Biochemist: How does a nanobody grip a surface where exposed hydrophobic side chains lie beside an acidic loop and an arginine? That is the problem at this site on the molybdopterin synthase sulfur carrier subunit from Myxococcales.

Target: MTSTTDAPTTDPRDTASGGREVQVLYFAALREQVGRAEEQLTLPAGEVRVAELVRLLEAKHPQLRLDAVRVALNEEFADASAPVAPGDVVALIPPVSGG

Starting nanobody: EVQLLESGGGLVQPGGSLRLSCAASGRTDDIFRMGWFRQAPGKGREFVATIGIHVGKTYYGDSVKGRFTISRDNSKNTAYLQMNSLRAEDTAVYYCAAELPYSLSGYRPEEYDYWGQGTQVTVSS

Structure prediction before any mutation:
Amino acid sequence: MTSTTDAPTTDPRDTASGGREVQVLYFAALREQVGRAEEQLTLPAGEVRVAELVRLLEAKHPQLRLDAVRVALNEEFADASAPVAPGDVVALIPPVSGG
Amino acid sequence: EVQLLESGGGLVQPGGSLRLSCAASGRTDDIFRMGWFRQAPGKGREFVATIGIHVGKTYYGDSVKGRFTISRDNSKNTAYLQMNSLRAEDTAVYYCAAELPYSLSGYRPEEYDYWGQGTQVTVSS
């Protein structure tokens, strides 16, 4: 059981527009490339996986290069096939040499 | 580029409570976890607790589970360690540490990038 109540908008009842949003976090160089530390992203209908989420973000931000980026879902690393659910917190973590 | 400042240490009787604070400053936007380790005389650093900054998942060392609670206030870039039911064996220097998002395990000291100077906690009659 988690003991912290200070999580971002992970409660489905707090999401707007029918509850299909995730919070995207940009770290290090990605933050500079996008120009913001975070954003809300509306998921398309149906099942969405990490691979599809990455493609959506690349389409939304054409300057991003996410091919070497690791993804964490709710503070755990996830692979390309992992499902993404509304309310998830999705961290985009660039390679370690970014500093 | 991240600085960590601990406070709240001191002398307390067995069974008592203390609350430690760790305020982060500088380039805090890339901090992924904050945690607490402790070091008693003649021992290595022992994992105490860690919390993820964005979701707030928490993990505790076996020796403190059920007695200590880690929490955070992101508006202040601060992590807290509430220590209840303190025992003599909890006597140690407590170090705050911050991890950038290159490892997500968070229970090994080698995985933390920034460290505070430590605050003494002494549990004695």

Structural biologist: It starts with Phe32, His54 and Pro101 around the target's Phe27, and Asp30 paired with the target's Arg31. CDR2 lies along the target loop carrying Glu75 and Glu76. Numbering is sequential along each chain, with no antibody scheme. All structures and binding outcomes here are computed, and none is measured.

Biochemist: Changes are always to the nanobody, and the best design so far is the template. What happens with serine in place of Phe32 and aspartate in place of Gly56?

Structural biologist: The pair is predicted to impair binding severely, leaving no reliable pose. In the template, Phe32 of CDR1 rests against target Phe27, Glu75 and Ala91, while Gly56 of CDR2 makes a backbone hydrogen bond to Glu75. Losing the ring or bringing acid beside acid could each be responsible.

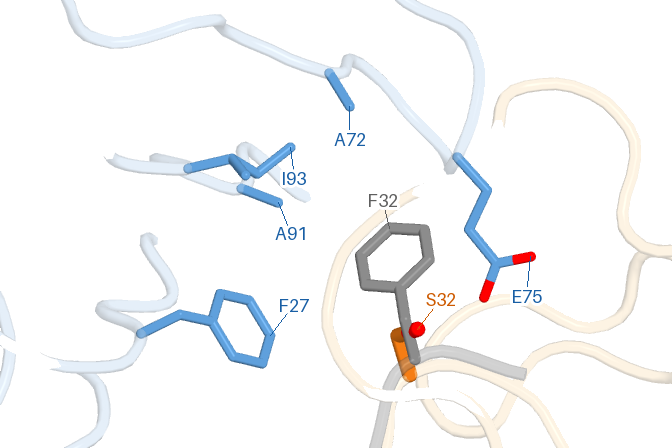
Serine in place of Phe32 near target Phe27, Glu75 and Ala91, with the old side chain gray, the new one orange and target residues blue. In every panel, a dashed line is a polar contact in that particular model; the text goes by what most predictions agree on, which may be fewer bonds.

Biochemist: And valine in place of Ile31, with histidine in place of Ser103?

Structural biologist: This is predicted to improve binding, and it becomes the template. Valine gives up a faint CDR1 contact with target Phe27, and histidine gains a faint CDR3 contact with target Phe77. Such marginal contacts do not explain the gain.

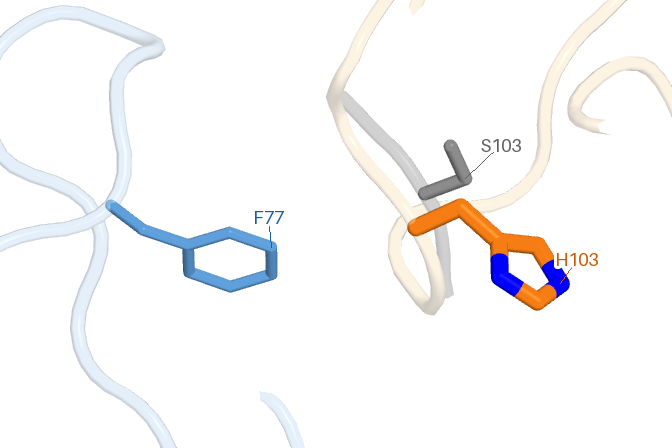
Histidine in place of Ser103, with target Phe77.

Biochemist: What about glutamine in place of His54 and isoleucine in place of Tyr59?

Structural biologist: These CDR2 changes are predicted to impair binding. Glutamine keeps the contact with target Leu25 and the backbone bond to Glu75, but loses target Phe27. Isoleucine cannot reproduce tyrosine's hydrogen bond to target Glu76. Either loss may matter.

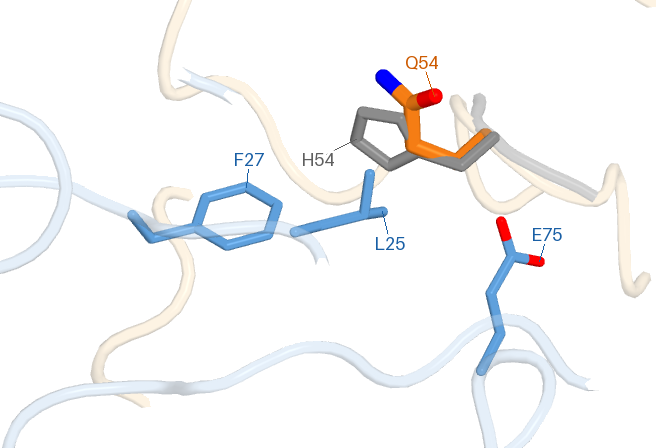
Glutamine in place of His54, with target Leu25, Phe27 and Glu75.

Biochemist: Suppose we have tyrosine in place of Arg33 and isoleucine in place of Pro101?

Structural biologist: Predicted binding is greatly impaired, and the pose becomes uncertain. Arg33 normally hydrogen bonds to the backbone of target Glu75, and Pro101 nestles against target Phe27 and Ile93. The design removes both a positive charge near the acidic loop and a ring that probably shapes CDR3.

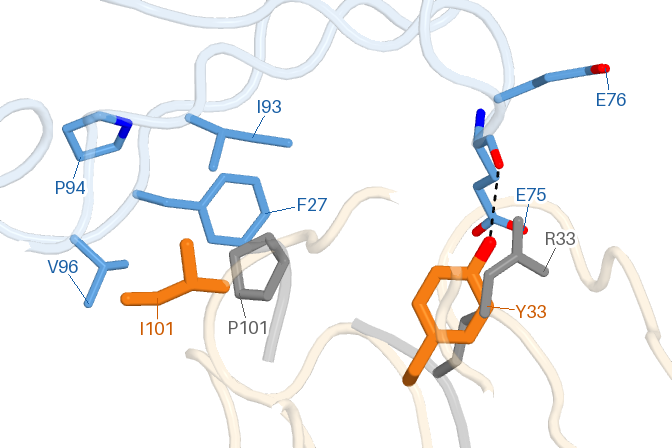
Isoleucine in place of Pro101 and tyrosine in place of Arg33, near target Phe27, Glu75 and Ile93.

Biochemist: How does tryptophan in place of Phe32 fare, with valine in place of Leu104?

Structural biologist: Binding is predicted to stay about the same, so the template stands. Tryptophan keeps phenylalanine's partners and also reaches target Ala72 and Ile93. The shorter valine in CDR3 leaves target Phe77 and Ile93 and only grazes Arg70. A gain and a loss may be cancelling.

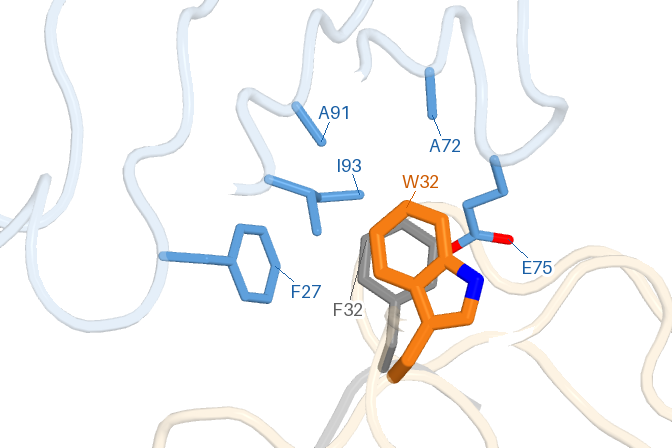
Tryptophan in place of Phe32, with target Phe27, Ala72, Glu75, Ala91 and Ile93.

Biochemist: What of glutamate in place of Asp30 and aspartate in place of Gly52?

Structural biologist: They are predicted to impair binding sharply, and no dependable complex emerges. The template's Asp30 touches target Phe27, bonds to the Ala28 backbone and forms a salt bridge with Arg31, an arrangement a longer side chain may disturb. Gly52 sits close to target Glu75, which could repel an aspartate.

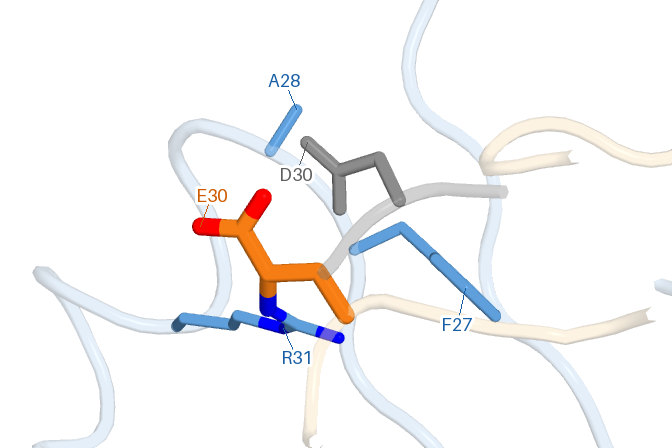
Glutamate in place of Asp30, with target Phe27, Ala28 and Arg31.

Biochemist: Consider isoleucine in place of Val55, histidine in place of Glu99 and isoleucine in place of Tyr102.

Structural biologist: The model predicts much impaired binding and cannot settle on a pose. Val55 ordinarily fits against target Asn74, Glu75 and Val89, and Tyr102 covers target Ile93 and Val96. Glu99 has no stable contact. Hydrophobic replacements may still have the wrong shape, though no single change can be blamed.

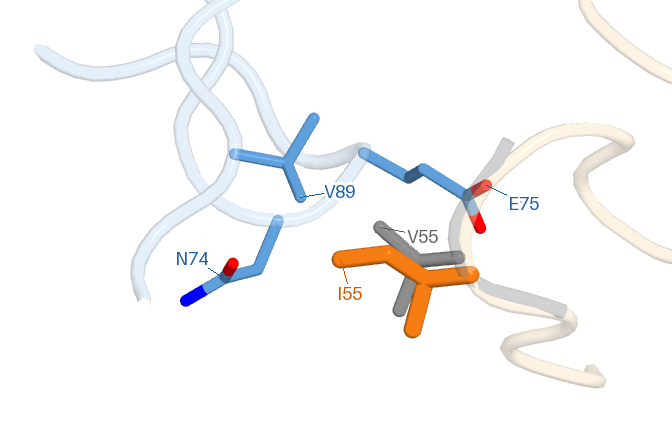
Isoleucine in place of Val55, with target Asn74, Glu75 and Val89.

Biochemist: And aspartate in place of Gly56, with phenylalanine in place of Tyr102?

Structural biologist: Binding is predicted to be badly impaired, with no trustworthy pose. Phenylalanine retains the ring that meets target Ile93 and Val96, so the aspartate beside target Glu75 is the likelier cause. A role for the tyrosine hydroxyl remains possible.

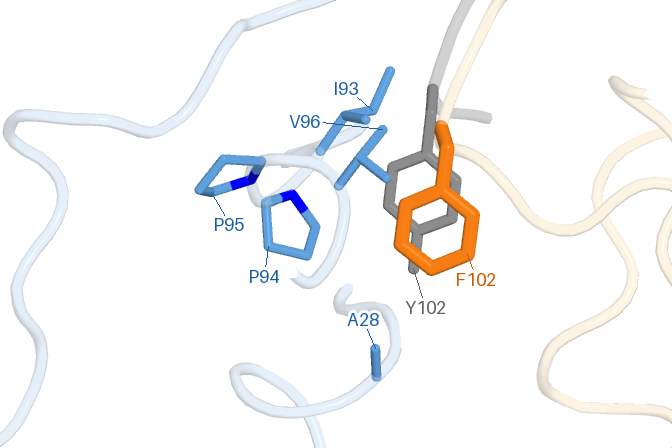
Phenylalanine in place of Tyr102, near target Ile93, Pro94 and Val96.

Biochemist: What follows from leucine in place of Asp29, serine in place of Val55 and leucine in place of Lys57?

Structural biologist: A large impairment of binding is predicted, and the nanobody has no clear placement. Asp29 only skirts target Phe27 and Arg31. Serine offers target Val89 less hydrophobic surface than valine does, and leucine cannot supply Lys57's salt bridge to target Glu76 or its side-chain bond to the Asn74 backbone.

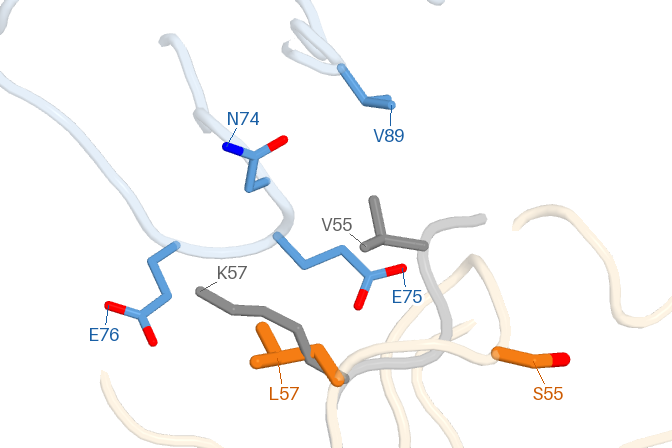
Leucine in place of Lys57 and serine in place of Val55, laid onto the template's pose near target Asn74, Glu75, Glu76 and Val89.

Biochemist: How about glutamate in place of Asp30 together with valine in place of Leu104?

Structural biologist: That is predicted to impair binding. Glutamate keeps the salt bridge to target Arg31, which the nanobody's Asp29 now also engages, but loses target Phe27 and the Ala28 backbone bond. Valine holds target Phe77 but loses Ile93, and Phe32 leaves target Ala91. Charge alone seems not to reproduce aspartate's fit, although valine may share the blame.

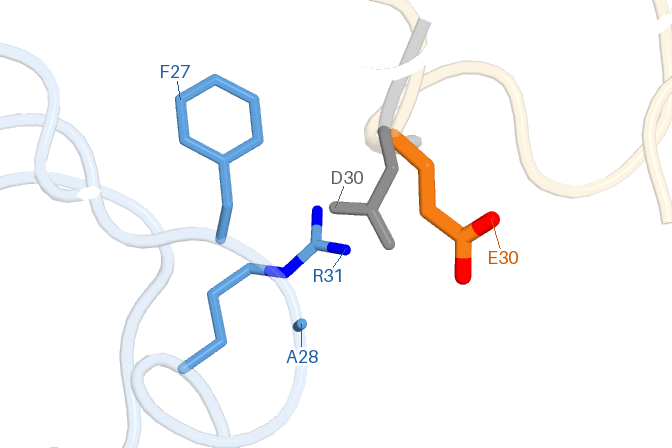
Glutamate in place of Asp30, with target Phe27, Ala28 and Arg31.

Biochemist: Take leucine in place of Arg33 and aspartate in place of Gly56.

Structural biologist: These are predicted to impair binding heavily, leaving the pose unresolved. Leucine cannot make arginine's hydrogen bond to the backbone of target Glu75. Together the changes also make the nanobody more negative opposite an acidic loop, which plausibly repels it.

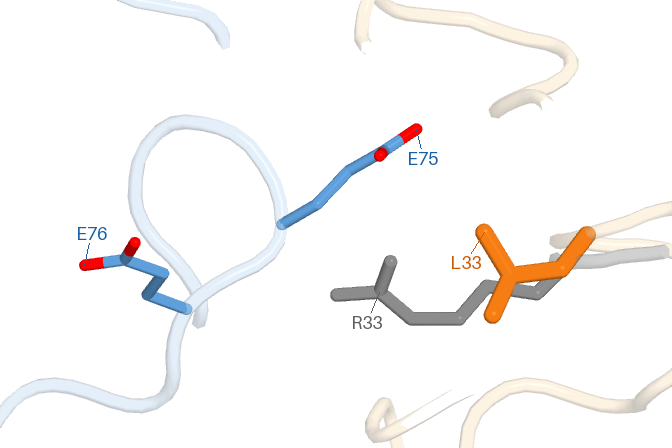
Leucine in place of Arg33, with target Glu75 and Glu76.

Biochemist: What about glutamine in place of Glu99 and methionine in place of Leu104?

Structural biologist: Here the prediction is improved binding, and both enter the template. Methionine keeps target Phe77 and trades Ile93 for Arg70, while Phe32 loses target Ala91. Position 99 makes no lasting contact either way. Methionine's flexible reach may help, as may removing a negative charge.

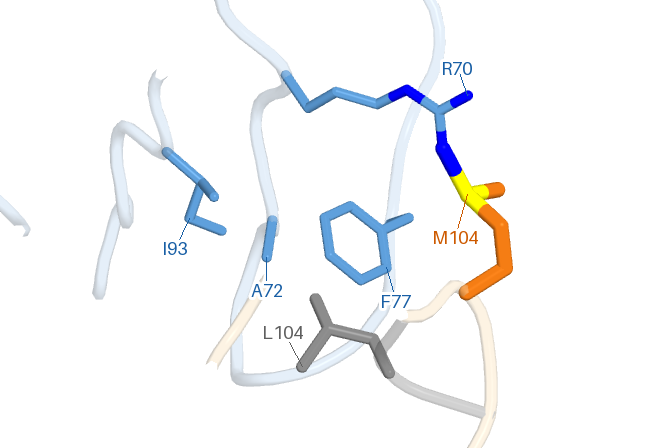
Methionine in place of Leu104, with target Arg70, Ala72, Phe77 and Ile93.

Biochemist: And isoleucine in place of Val55, glycine in place of Tyr102 and arginine in place of Met104?

Structural biologist: The combination is predicted to impair binding greatly, and the pose shifts. Isoleucine preserves valine's contacts. Glycine, however, gives up the cover over target Ile93 and Val96, merely brushing Phe77 and Ile93, and arginine loses target Arg70 and Phe77. The lost CDR3 packing is the likelier explanation.

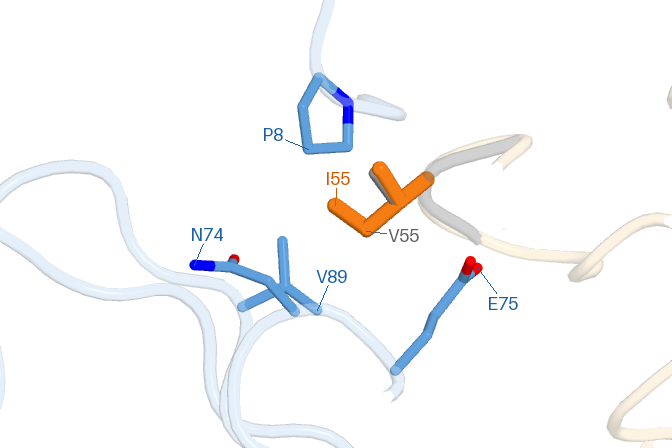
Isoleucine in place of Val55, with the old binder laid onto the new pose, near target Asn74, Glu75 and Val89.

Biochemist: Suppose valine in place of Asp30, aspartate in place of Gly56 and asparagine in place of Tyr102?

Structural biologist: Predicted binding is severely impaired, without a credible pose. Valine cannot pair with target Arg31, and asparagine offers little hydrophobic cover for target Ile93 and Val96. Every design with Asp56 loses its pose, which suggests a poor match beside target Glu75, though that change never appears alone.

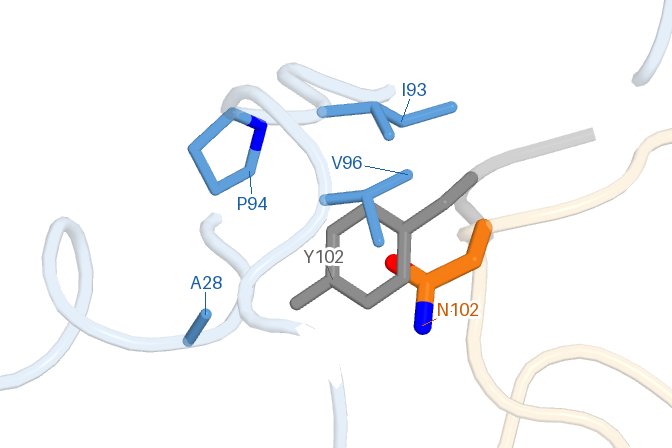
Asparagine in place of Tyr102, near target Ile93, Pro94 and Val96.

Biochemist: What comes of isoleucine in place of Phe32, lysine in place of Arg33 and glutamine in place of Gly52?

Structural biologist: They are predicted to impair binding substantially. Lysine forms a salt bridge with target Glu75, glutamine hydrogen bonds to it, and Met104 gains contact with it and with target Ala72. But His54 and Val55 lose their backbone bonds to Glu75, and isoleucine keeps target Phe27 while losing Ile93. The new polar contacts apparently do not offset the losses.

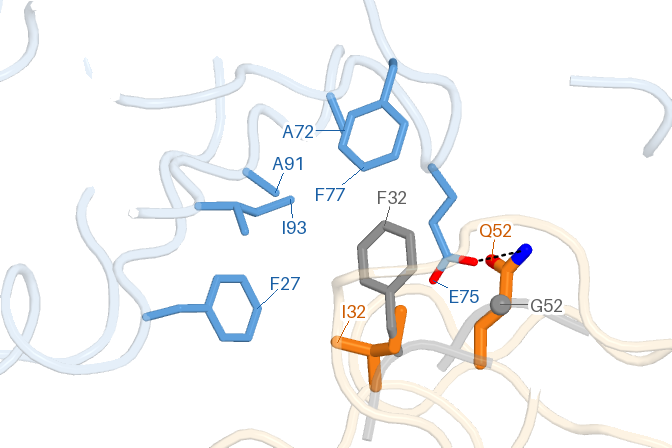
Isoleucine in place of Phe32 and glutamine in place of Gly52, near target Phe27, Glu75 and Ile93.

Biochemist: Then asparagine in place of Gly52, histidine in place of Tyr59 and tyrosine in place of Gly106?

Structural biologist: This set is predicted to improve binding and becomes the template. Asparagine hydrogen bonds to target Glu75, histidine does too where tyrosine engaged Glu76, and Arg33 gains a salt bridge to Glu75. Met104 reaches target Ala72, while Tyr106 makes no persistent contact.

Val55 leaves target Asn74, and it and His54 again lose their backbone bonds to Glu75, so those bonds seem replaceable. Surrounding the carboxylate with donors may explain the gain, but no one change can take the credit.

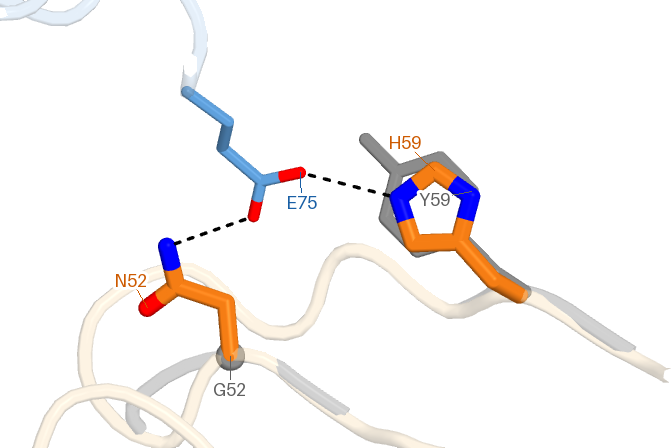
Histidine in place of Tyr59 and asparagine in place of Gly52, with the old binder laid onto the new pose beside target Glu75.

Biochemist: What about asparagine in place of Asp30 and glutamate in place of Met104?

Structural biologist: The changes are predicted to impair binding strongly. Asparagine keeps the bond to the target's Ala28 backbone but loses the Arg31 salt bridge and the packing against Phe27 and Ala28. Glutamate holds target Phe77 and pairs with Arg70, yet loses Ala72 and Glu75. Neither that pairing nor a new backbone bond from Asp29 to target Arg31 seems to compensate.

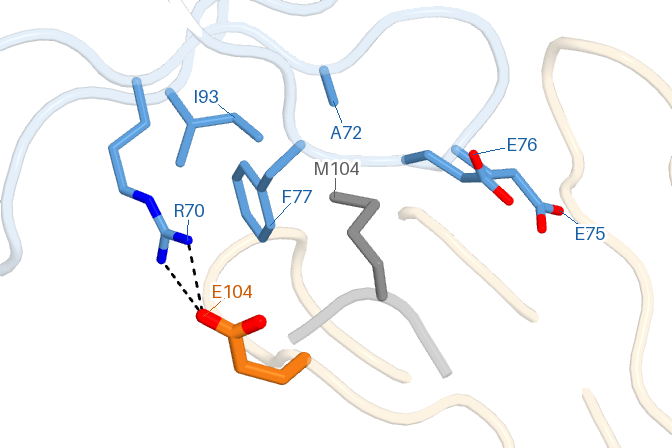
Glutamate in place of Met104, near target Arg70, Ala72, Glu75 and Phe77.

Biochemist: And threonine in place of Asp30, with arginine in place of Pro101?

Structural biologist: Binding is predicted to be drastically impaired, with no convincing pose. Threonine lacks the charge to pair with target Arg31, and arginine brings a long, charged chain to where proline fits against target Phe27 and Ile93. Either could disrupt the interface.

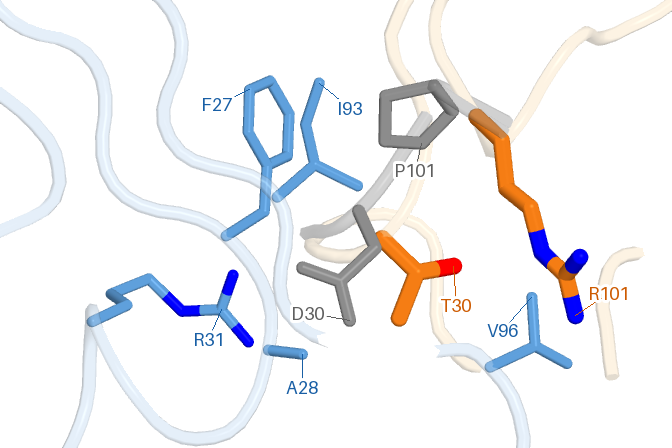
Arginine in place of Pro101 and threonine in place of Asp30, laid onto the template's pose near target Phe27, Arg31 and Ile93.

Biochemist: How about tryptophan in place of Ile53, alanine in place of Ser105 and alanine in place of Pro109?

Structural biologist: These are predicted to leave binding essentially unchanged, and the template stays. None of these CDR2 and CDR3 positions holds a contact with the target before or after, which probably explains the tolerance.

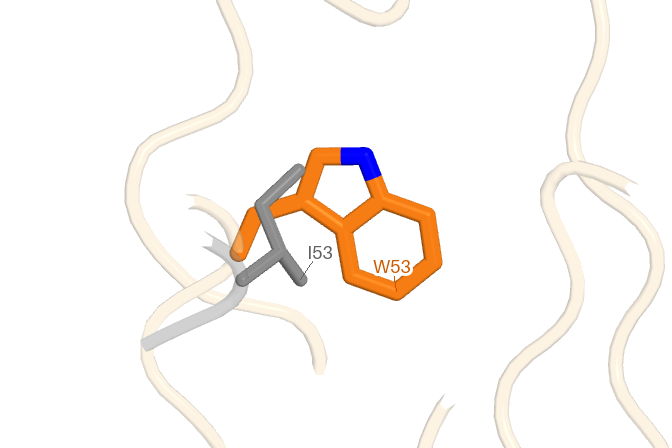
Tryptophan in place of Ile53, with no target residue close enough to draw.

Biochemist: Which design is best overall?

Structural biologist: The one carrying Val31, Asn52, His59, Gln99, His103, Met104 and Tyr106. It is predicted to improve binding greatly over the start, and its interface is modelled with confidence.

Final nanobody: EVQLLESGGGLVQPGGSLRLSCAASGRTDDVFRMGWFRQAPGKGREFVATINIHVGKTHYGDSVKGRFTISRDNSKNTAYLQMNSLRAEDTAVYYCAAQLPYHMSYYRPEEYDYWGQGTQVTVSS

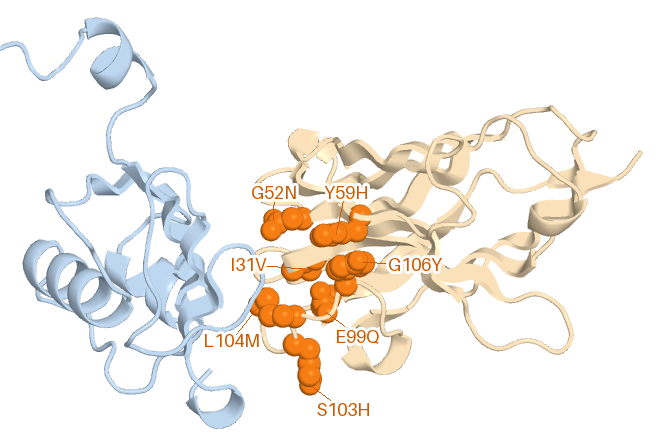
The final complex, with the target pale blue, the binder pale orange and side chains that differ from the start as orange spheres.

Biochemist: So what does this target want from a binder?

Structural biologist: The predictions favor hydrophobic cover with closely matched polar partners, though the changes come in groups and individual preferences are inferred. Target Phe27 suits an aromatic ring at binder position 32, with His54 and Pro101 alongside. Tyr102 covers target Ile93 and Val96, Val55 meets target Val89, and flexible, uncharged Met104 spans target Ala72 and Phe77.

Among the polar contacts, they favor the short, acidic Asp30 for target Arg31 and the Ala28 backbone, and Arg33, Asn52 and His59 around target Glu75. They disfavor acids at binder positions 52 and 56, charged side chains at 101 and 104, losing the rings at 32, 101 or 102, and lengthening or neutralizing Asp30.